Mutating a minibinder against an EthD family reductase

The target is an EthD family reductase from unclassified Cyanobacteriota.

Target sequence: MTVSFFAIYKVPADKAVFDAHYFGTHRQLAQAIPGLLDYRINRVVASQMGESDLHMIVELVFESHSALKAAMASPQAKVAAQDVLKFGGEVVRFYVTEPASGPVI

Starting binder: SKKEAADKMEEILVDIFLELTLNPDLTNGDLDEIKAYLLKNKKKFPDPADVQHIIRVLIQFIKEIKEARANQ

The predicted pose of the binder on its target:
């Protein structure tokens, strides 16, 4: 079963500055993380209540919990973490998820 | 040397961040010790804006972790 590391970003003070850094610098650092099976960047464009308090939802997919743990201990993950804390630390929150199991899946 | 000390502090702060994010076994006592360490070093490193910023972010994460636990 794959495991995902989500980075969920609230709306930053300046969306354009955030995006320029994310796509100009951070994306490349995150792409270097070892064991990454998929990297999904989703811009929030609509919400049920109108303007969303979320700006971007990012998913890093790994083969297993062990693969995620090993990846996050890598020098590449530490460089990416250092970067995200500087540009996005006030607006980012992280979650580890598994595929849901049971009769509905 | 000041740059070297700041770079080393940032490395430690990243390690703290990863521990807070990935280790569910940290007790509230562990979190209090980490917070005390962060506050001591915030005072010690007033000039590097990045160190100050990351410390504030991590203190806020600790606060939110403890608040979430208190609501369970």
């Amino acid at each position: 079963m794959t495991v995902s590391f989500f980075a969920i970003y609230k709306v930053p003070a300046d969306k354009a500055v955030f995006d320029a850094h994310y796509f100009g610098t951070h994306r490349q650092l995150a792409q270097a993380i070892p064991g990454l099976l998929d990297y999904r960047i989703n811009r929030v464009v609509a919400s049920q209540m109108g303007e969303s308090d979320l700006h971007m939802i990012v998913e890093l997919v790994f083969e297993s919990h062990s693969a995620l743990k090993a990846a996050m201990a890598s020098p590449q993950a530490k460089v990416a973490a250092q970067d995200v804390l500087k540009f996005g630390g006030e607006v980012v929150r992280f979650y580890v998820t598994e595929p849901a199991s049971g009769p509905v899946i | 040397s000041k740059k070297e000390a700041a770079d080393k502090m940032e490395e430690i702060l990243v390690d703290i961040f990863l521990e807070l994010t990935l280790n569910p076994d940290l007790t509230n006592g562990d979190l209090d010790e980490i917070k005390a360490y962060l506050l001591k070093n915030k005072k010690k490193f007033p000039d590097p804006a990045d160190v100050q910023h990351i410390i504030r972010v991590l203190i806020q994460f600790i606060k939110e972790i403890k608040e979430a636990r208190a609501n369970q």

All structures and binding effects described here are computed, not measured.

Problem: Binder Phe17, in helix 1, rests against target Ala81, Leu85 and Phe94. Does the p.Phe17Ile mutant gain or lose predicted affinity compared with the starting design?

Solution: It loses a great deal. Ile17 misses target Ala81, and binder Thr21 and Leu22 also lose contacts, suggesting that this hydrophobic patch needs the larger ring.

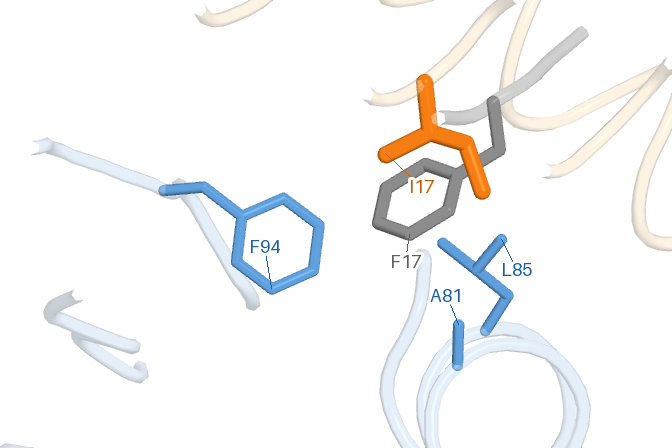
Binder p.Phe17Ile with target Ala81, Leu85 and Phe94, showing the old side chain in gray, the new in orange and target residues in blue. In every panel, a dashed line is a polar contact in that particular model; the text follows the consensus of the predictions, so the two can differ.

Problem: Binder Glu10 (helix 1) and Asp50 (helix 3) form salt bridges with target Lys86, and Glu10 hydrogen-bonds to target Gln82. With p.Glu10Asn and p.Asp50Tyr, is the binder predicted to become less sticky?

Solution: Yes, less sticky. Asn10 touches target Gln82 and Tyr50 touches target Lys86, but both bridges disappear. Lost charge pairing is the likely cost, though neither mutation is tested alone.

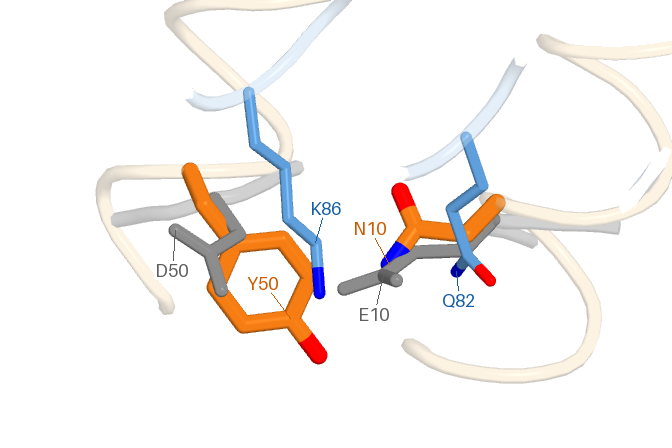
Binder p.Glu10Asn and p.Asp50Tyr with target Gln82 and Lys86.

Problem: Binder Ile54, in helix 3, lies against target Leu85 and Lys86. Does p.Ile54Tyr make a better predicted binder?

Solution: No, a much worse one. Tyr54 additionally reaches target Gln82, but binder Glu10, Asp50 and His53 each lose an interaction with target Lys86. The ring probably crowds that polar network.

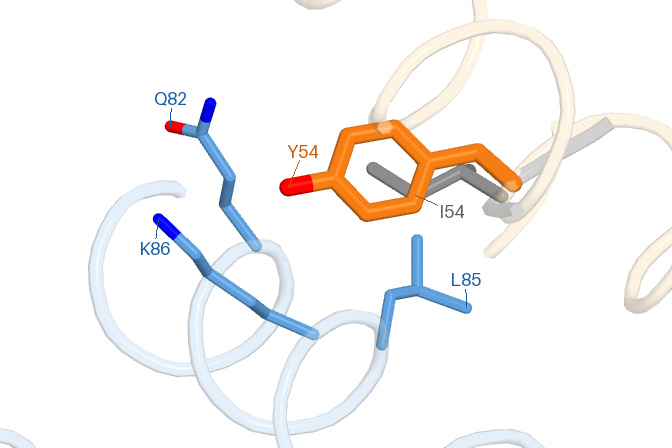
Binder p.Ile54Tyr with target Gln82, Leu85 and Lys86.

Problem: Binder His53, in helix 3, hydrogen-bonds to the target backbone at Leu85 and Lys86 and touches target Lys86 and Glu90. Is modelled binding with p.His53Asp stronger or weaker?

Solution: Weaker. Asp53 makes no lasting contact, and a new salt bridge from binder Arg56 to target Glu90 does not compensate. Aspartate is probably too short, and cannot donate hydrogen bonds to backbone carbonyls.

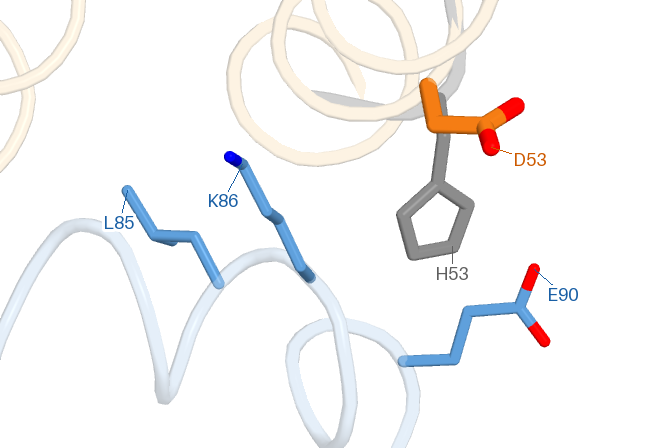
Binder p.His53Asp with target Leu85, Lys86 and Glu90.

Problem: Binder Phe61, in helix 3, leans on target Arg93. After p.Phe61Tyr, is the binder expected to bind worse than the working design, still the starting sequence?

Solution: No, it is predicted to bind better, and Tyr61 joins the working design. It keeps target Arg93, adds Leu85 and hydrogen-bonds to the target's Gly89 backbone, so the hydroxyl may help anchor the ring.

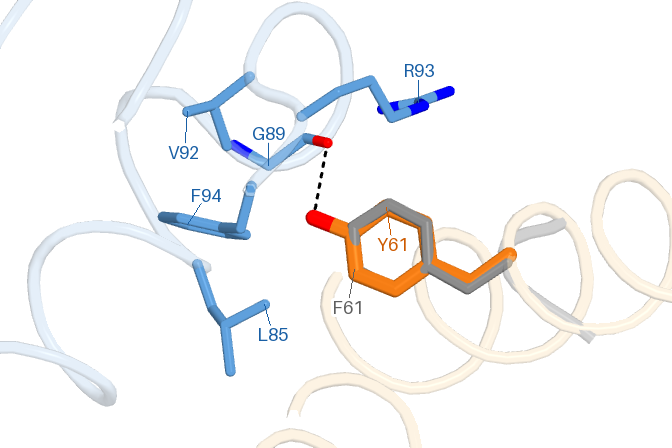
Binder p.Phe61Tyr with target Leu85, Gly89, Val92, Arg93 and Phe94.

Problem: Binder Glu64, in helix 3, forms a salt bridge with target Arg93. Does p.Glu64Tyr raise or lower predicted affinity relative to the working design?

Solution: It lowers it sharply. Tyr64 only grazes the arginine, while binder Tyr61 loses its Arg93 contact and Gly89 hydrogen bond on the target. The bridge may steady this whole end of the interface.

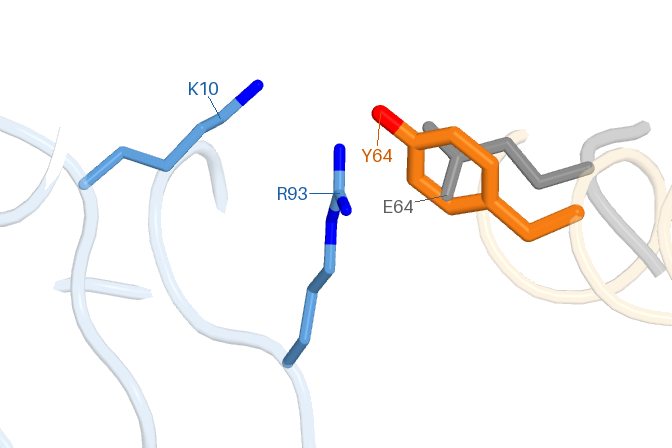
Binder p.Glu64Tyr with target Lys10 and Arg93.

Problem: Binder Phe17 covers target Ala81, Leu85 and Phe94. With p.Phe17Leu, does the modelled binder become less sticky?

Solution: Yes, less sticky. Like isoleucine, leucine keeps target Leu85 and Phe94 but misses Ala81, which binder Val14 now touches. Hydrophobicity alone apparently cannot replace the ring's shape.

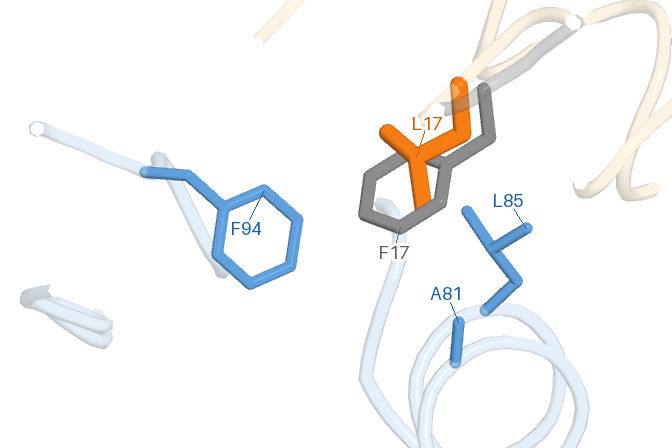
Binder p.Phe17Leu with target Ala81, Leu85 and Phe94.

Problem: In helix 1, binder Leu18 only brushes target Met72, Lys78 and Ala81, while binder Thr21 meets target Phe5 and Phe94. Do p.Leu18Phe and p.Thr21Val make a better predicted binder?

Solution: Yes, and both enter the working design. Phe18 settles against target Met72, Ala77, Lys78 and Ala81, and Val21 keeps threonine's aromatic partners. Fuller packing and removal of a polar hydroxyl could each help, but their effects cannot be separated.

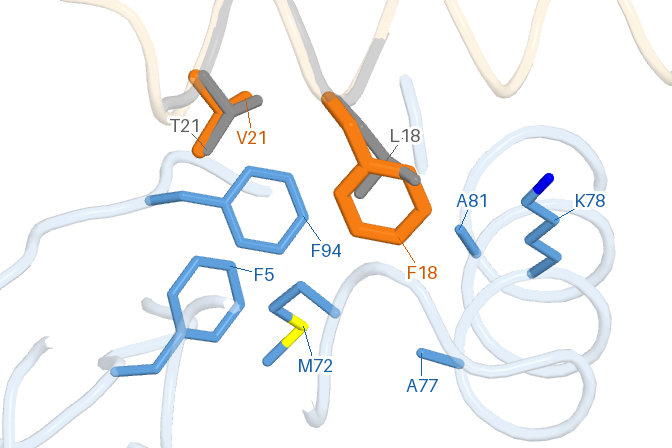
Binder p.Leu18Phe and p.Thr21Val with target Phe5, Met72, Ala77, Lys78, Ala81 and Phe94.

Problem: Binder Phe17, now beside Phe18, still contacts target Ala81, Leu85 and Phe94. Is computed binding with p.Phe17Asp stronger or weaker?

Solution: Weaker. Asp17 also misses target Ala81, and its charge probably suits the remaining partners, Leu85 and Phe94, poorly. The contacts do not explain why isoleucine, in an earlier design, costs more.

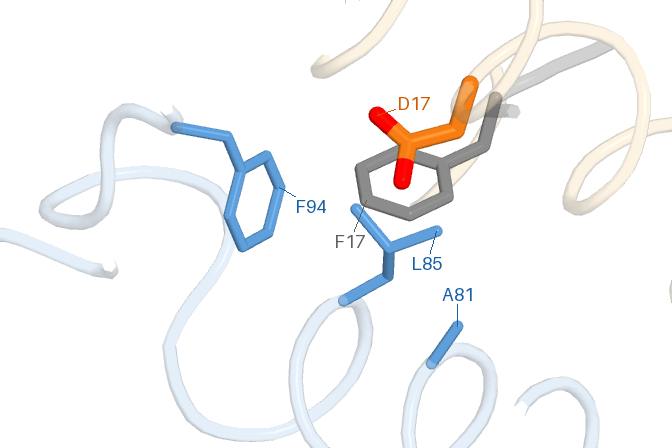
Binder p.Phe17Asp with target Ala81, Leu85 and Phe94.

Problem: Binder Glu64 pairs with target Arg93. Is the p.Glu64Lys mutant predicted to bind worse than the working design?

Solution: Yes, far worse. Lys64 puts a positive charge near the arginine, which also loses contact with binder Tyr61. Repulsion may contribute, but neutral tyrosine also fares badly, pointing to the missing salt bridge.

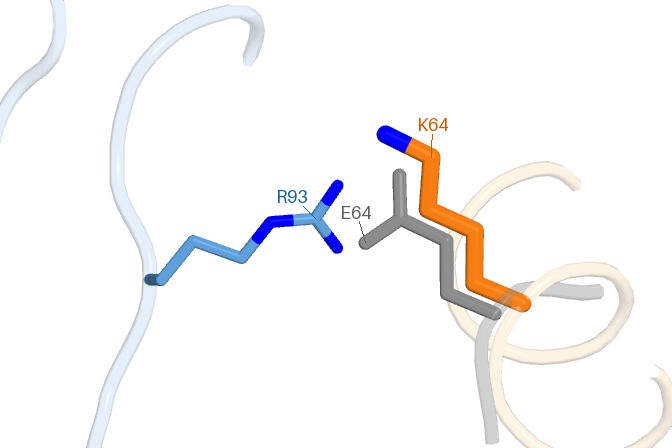
Binder p.Glu64Lys with target Arg93.

Problem: Binder Leu58, in helix 3, just skims target Leu85. Does the p.Leu58Met mutant gain or lose predicted affinity?

Solution: It loses heavily. Met58 has no stable target contact. Binder Glu10 loses its hydrogen bond to target Gln82, and binder Phe17 and Tyr61 part from target Ala81 and Leu85, respectively. Leucine may help position these interface residues.

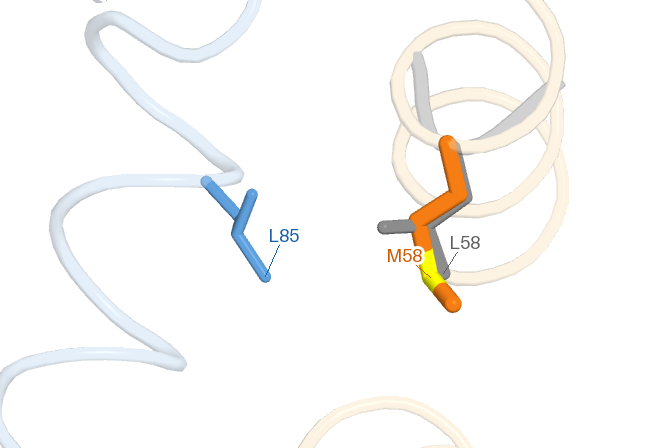
Binder p.Leu58Met with target Leu85.

Problem: Binder Tyr61 touches target Leu85 and Arg93 and hydrogen-bonds to target Gly89. With p.Tyr61Trp, is the binder expected to become less sticky?

Solution: Yes, less sticky. Trp61 lies on target Leu85 and Phe94, giving up Arg93 and the hydrogen bond. The larger ring probably cannot sit the same way.

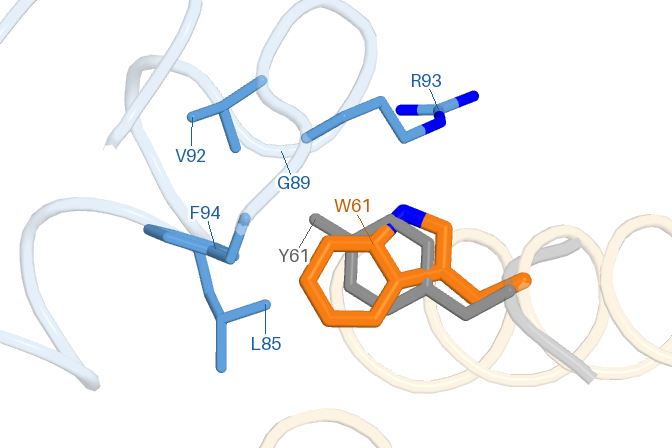
Binder p.Tyr61Trp with target Leu85, Gly89, Val92, Arg93 and Phe94.

Problem: Binder Val14, in helix 1, sits against target Lys78 and Gln82. Does p.Val14Pro make a better predicted binder?

Solution: No, a worse one. Pro14 keeps both partners, but binder Phe18 leaves target Lys78 and binder His53 loses its hydrogen bond to target Leu85. Proline, lacking a backbone amide hydrogen, likely distorts the helix.

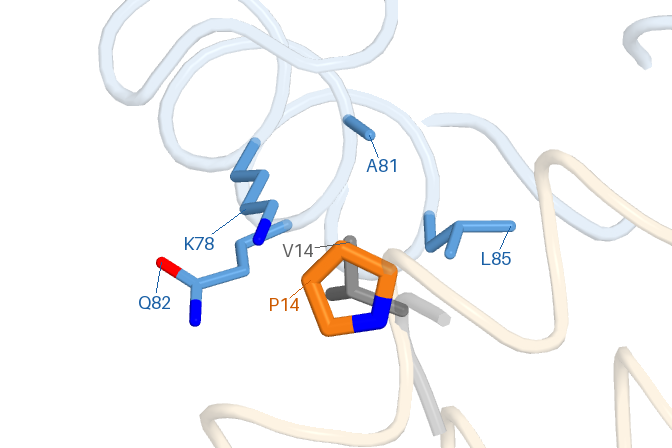
Binder p.Val14Pro with target Lys78, Ala81, Gln82 and Leu85.

Problem: Binder Pro48 lies in a loop and has no lasting target contact. Is predicted binding with p.Pro48Ala stronger or weaker?

Solution: Stronger, and the working design adopts Ala48. It has no lasting target contact either, so contacts do not explain the gain.

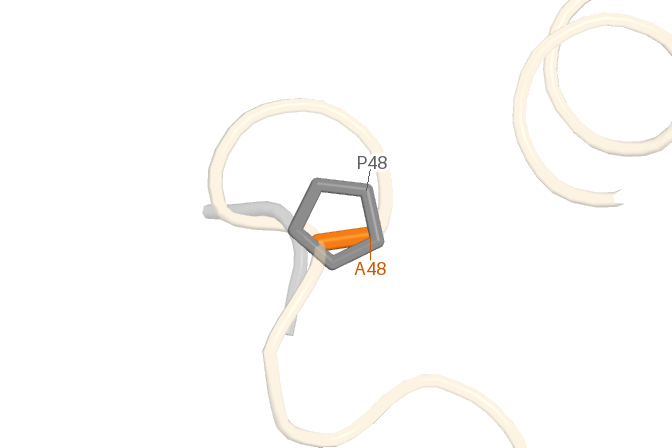
Binder p.Pro48Ala, with no target residue near enough to draw.

Problem: Binder His53 hydrogen-bonds to the target backbone at Leu85 and Lys86, while binder Leu58 grazes target Leu85. After p.His53Ser and p.Leu58Phe, is modelled binding worse than the working design's?

Solution: Yes, it is worse. Phe58 presses on target Leu85, but Ser53 makes no sustained contact. Losing histidine's bonds is a plausible cause, as with aspartate, though either mutation could contribute.

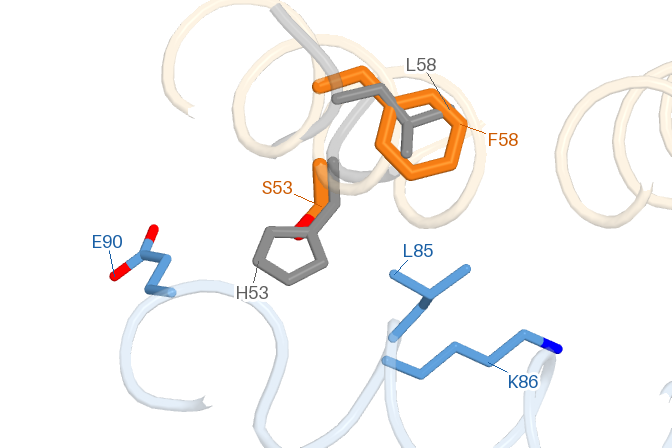
Binder p.His53Ser and p.Leu58Phe with target Leu85, Lys86 and Glu90.

Problem: Binder Tyr61 contacts target Leu85, Arg93 and the Gly89 backbone. Does the reversion p.Tyr61Phe gain or lose predicted affinity?

Solution: Neither; predicted affinity is roughly conserved, and Tyr61 stays. Phe61 rests on target Arg93 and Phe94 without the hydrogen bond. Tyrosine's earlier advantage may therefore depend on the surrounding design.

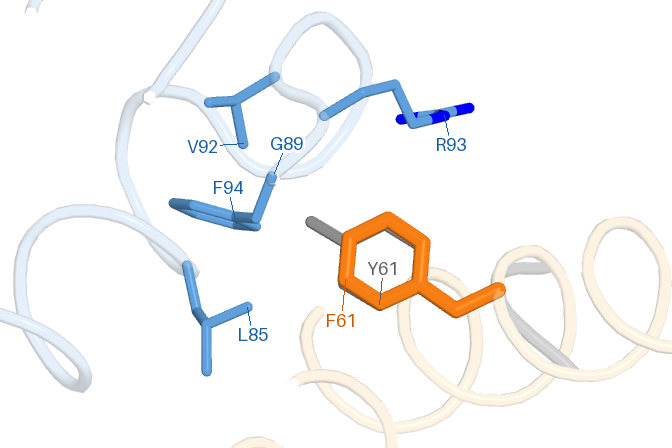
Binder p.Tyr61Phe with target Leu85, Gly89, Val92, Arg93 and Phe94.

Problem: Binder Val14 meets target Lys78 and Gln82, and binder Tyr61 engages target Leu85, Gly89 and Arg93. Do p.Val14Thr and p.Tyr61Gln make a better predicted binder?

Solution: No, a far worse one. Thr14 keeps valine's partners, but Gln61 only brushes the target, and binder Glu10 loses its hydrogen bond to target Gln82. Lost aromatic packing is a likely factor, although neither mutation is isolated.

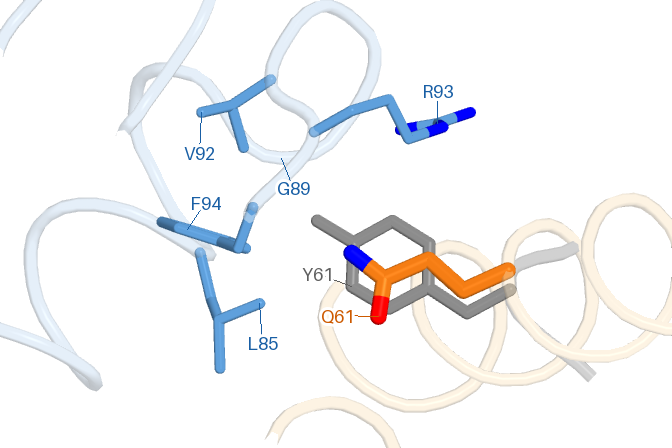
Binder p.Tyr61Gln with target Leu85, Gly89, Val92, Arg93 and Phe94.

The best design carries p.Leu18Phe, p.Thr21Val, p.Pro48Ala and p.Phe61Tyr. It is predicted to bind far better than the start, with a confidently modelled interface.

Final binder: SKKEAADKMEEILVDIFFELVLNPDLTNGDLDEIKAYLLKNKKKFPDAADVQHIIRVLIQYIKEIKEARANQ

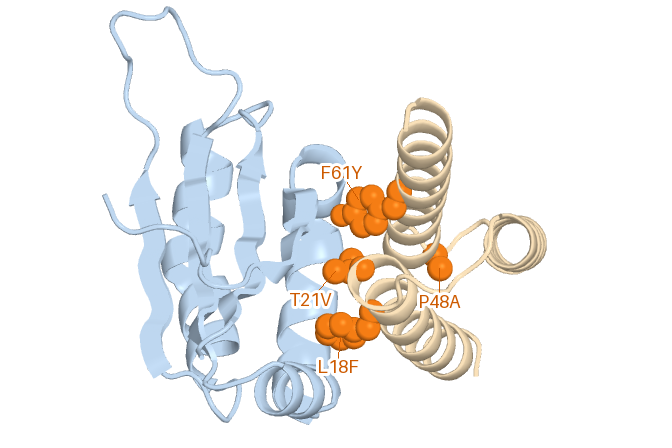
The final complex, with the target pale blue, the binder pale orange and the mutated side chains as orange spheres.

On binder helix 1, the predictions favor a hydrophobic face: Phe17 over target Ala81, Leu85 and Phe94, with Phe18 and Val21, supported only as a pair, reaching target Met72 and Phe5. Around it they favor acids at binder positions 10 and 50 for target Lys86, also tested together, and at 64 for target Arg93. In binder helix 3 they favor His53 for backbone hydrogen bonds, aliphatic Ile54 and Leu58, and tyrosine or phenylalanine at 61, with alanine at loop position 48.

They disfavor removing the binder's rings at 17 or 53, losing its salt bridges, adding bulk at 54 or tryptophan at 61, and placing methionine at 58 or proline at 14.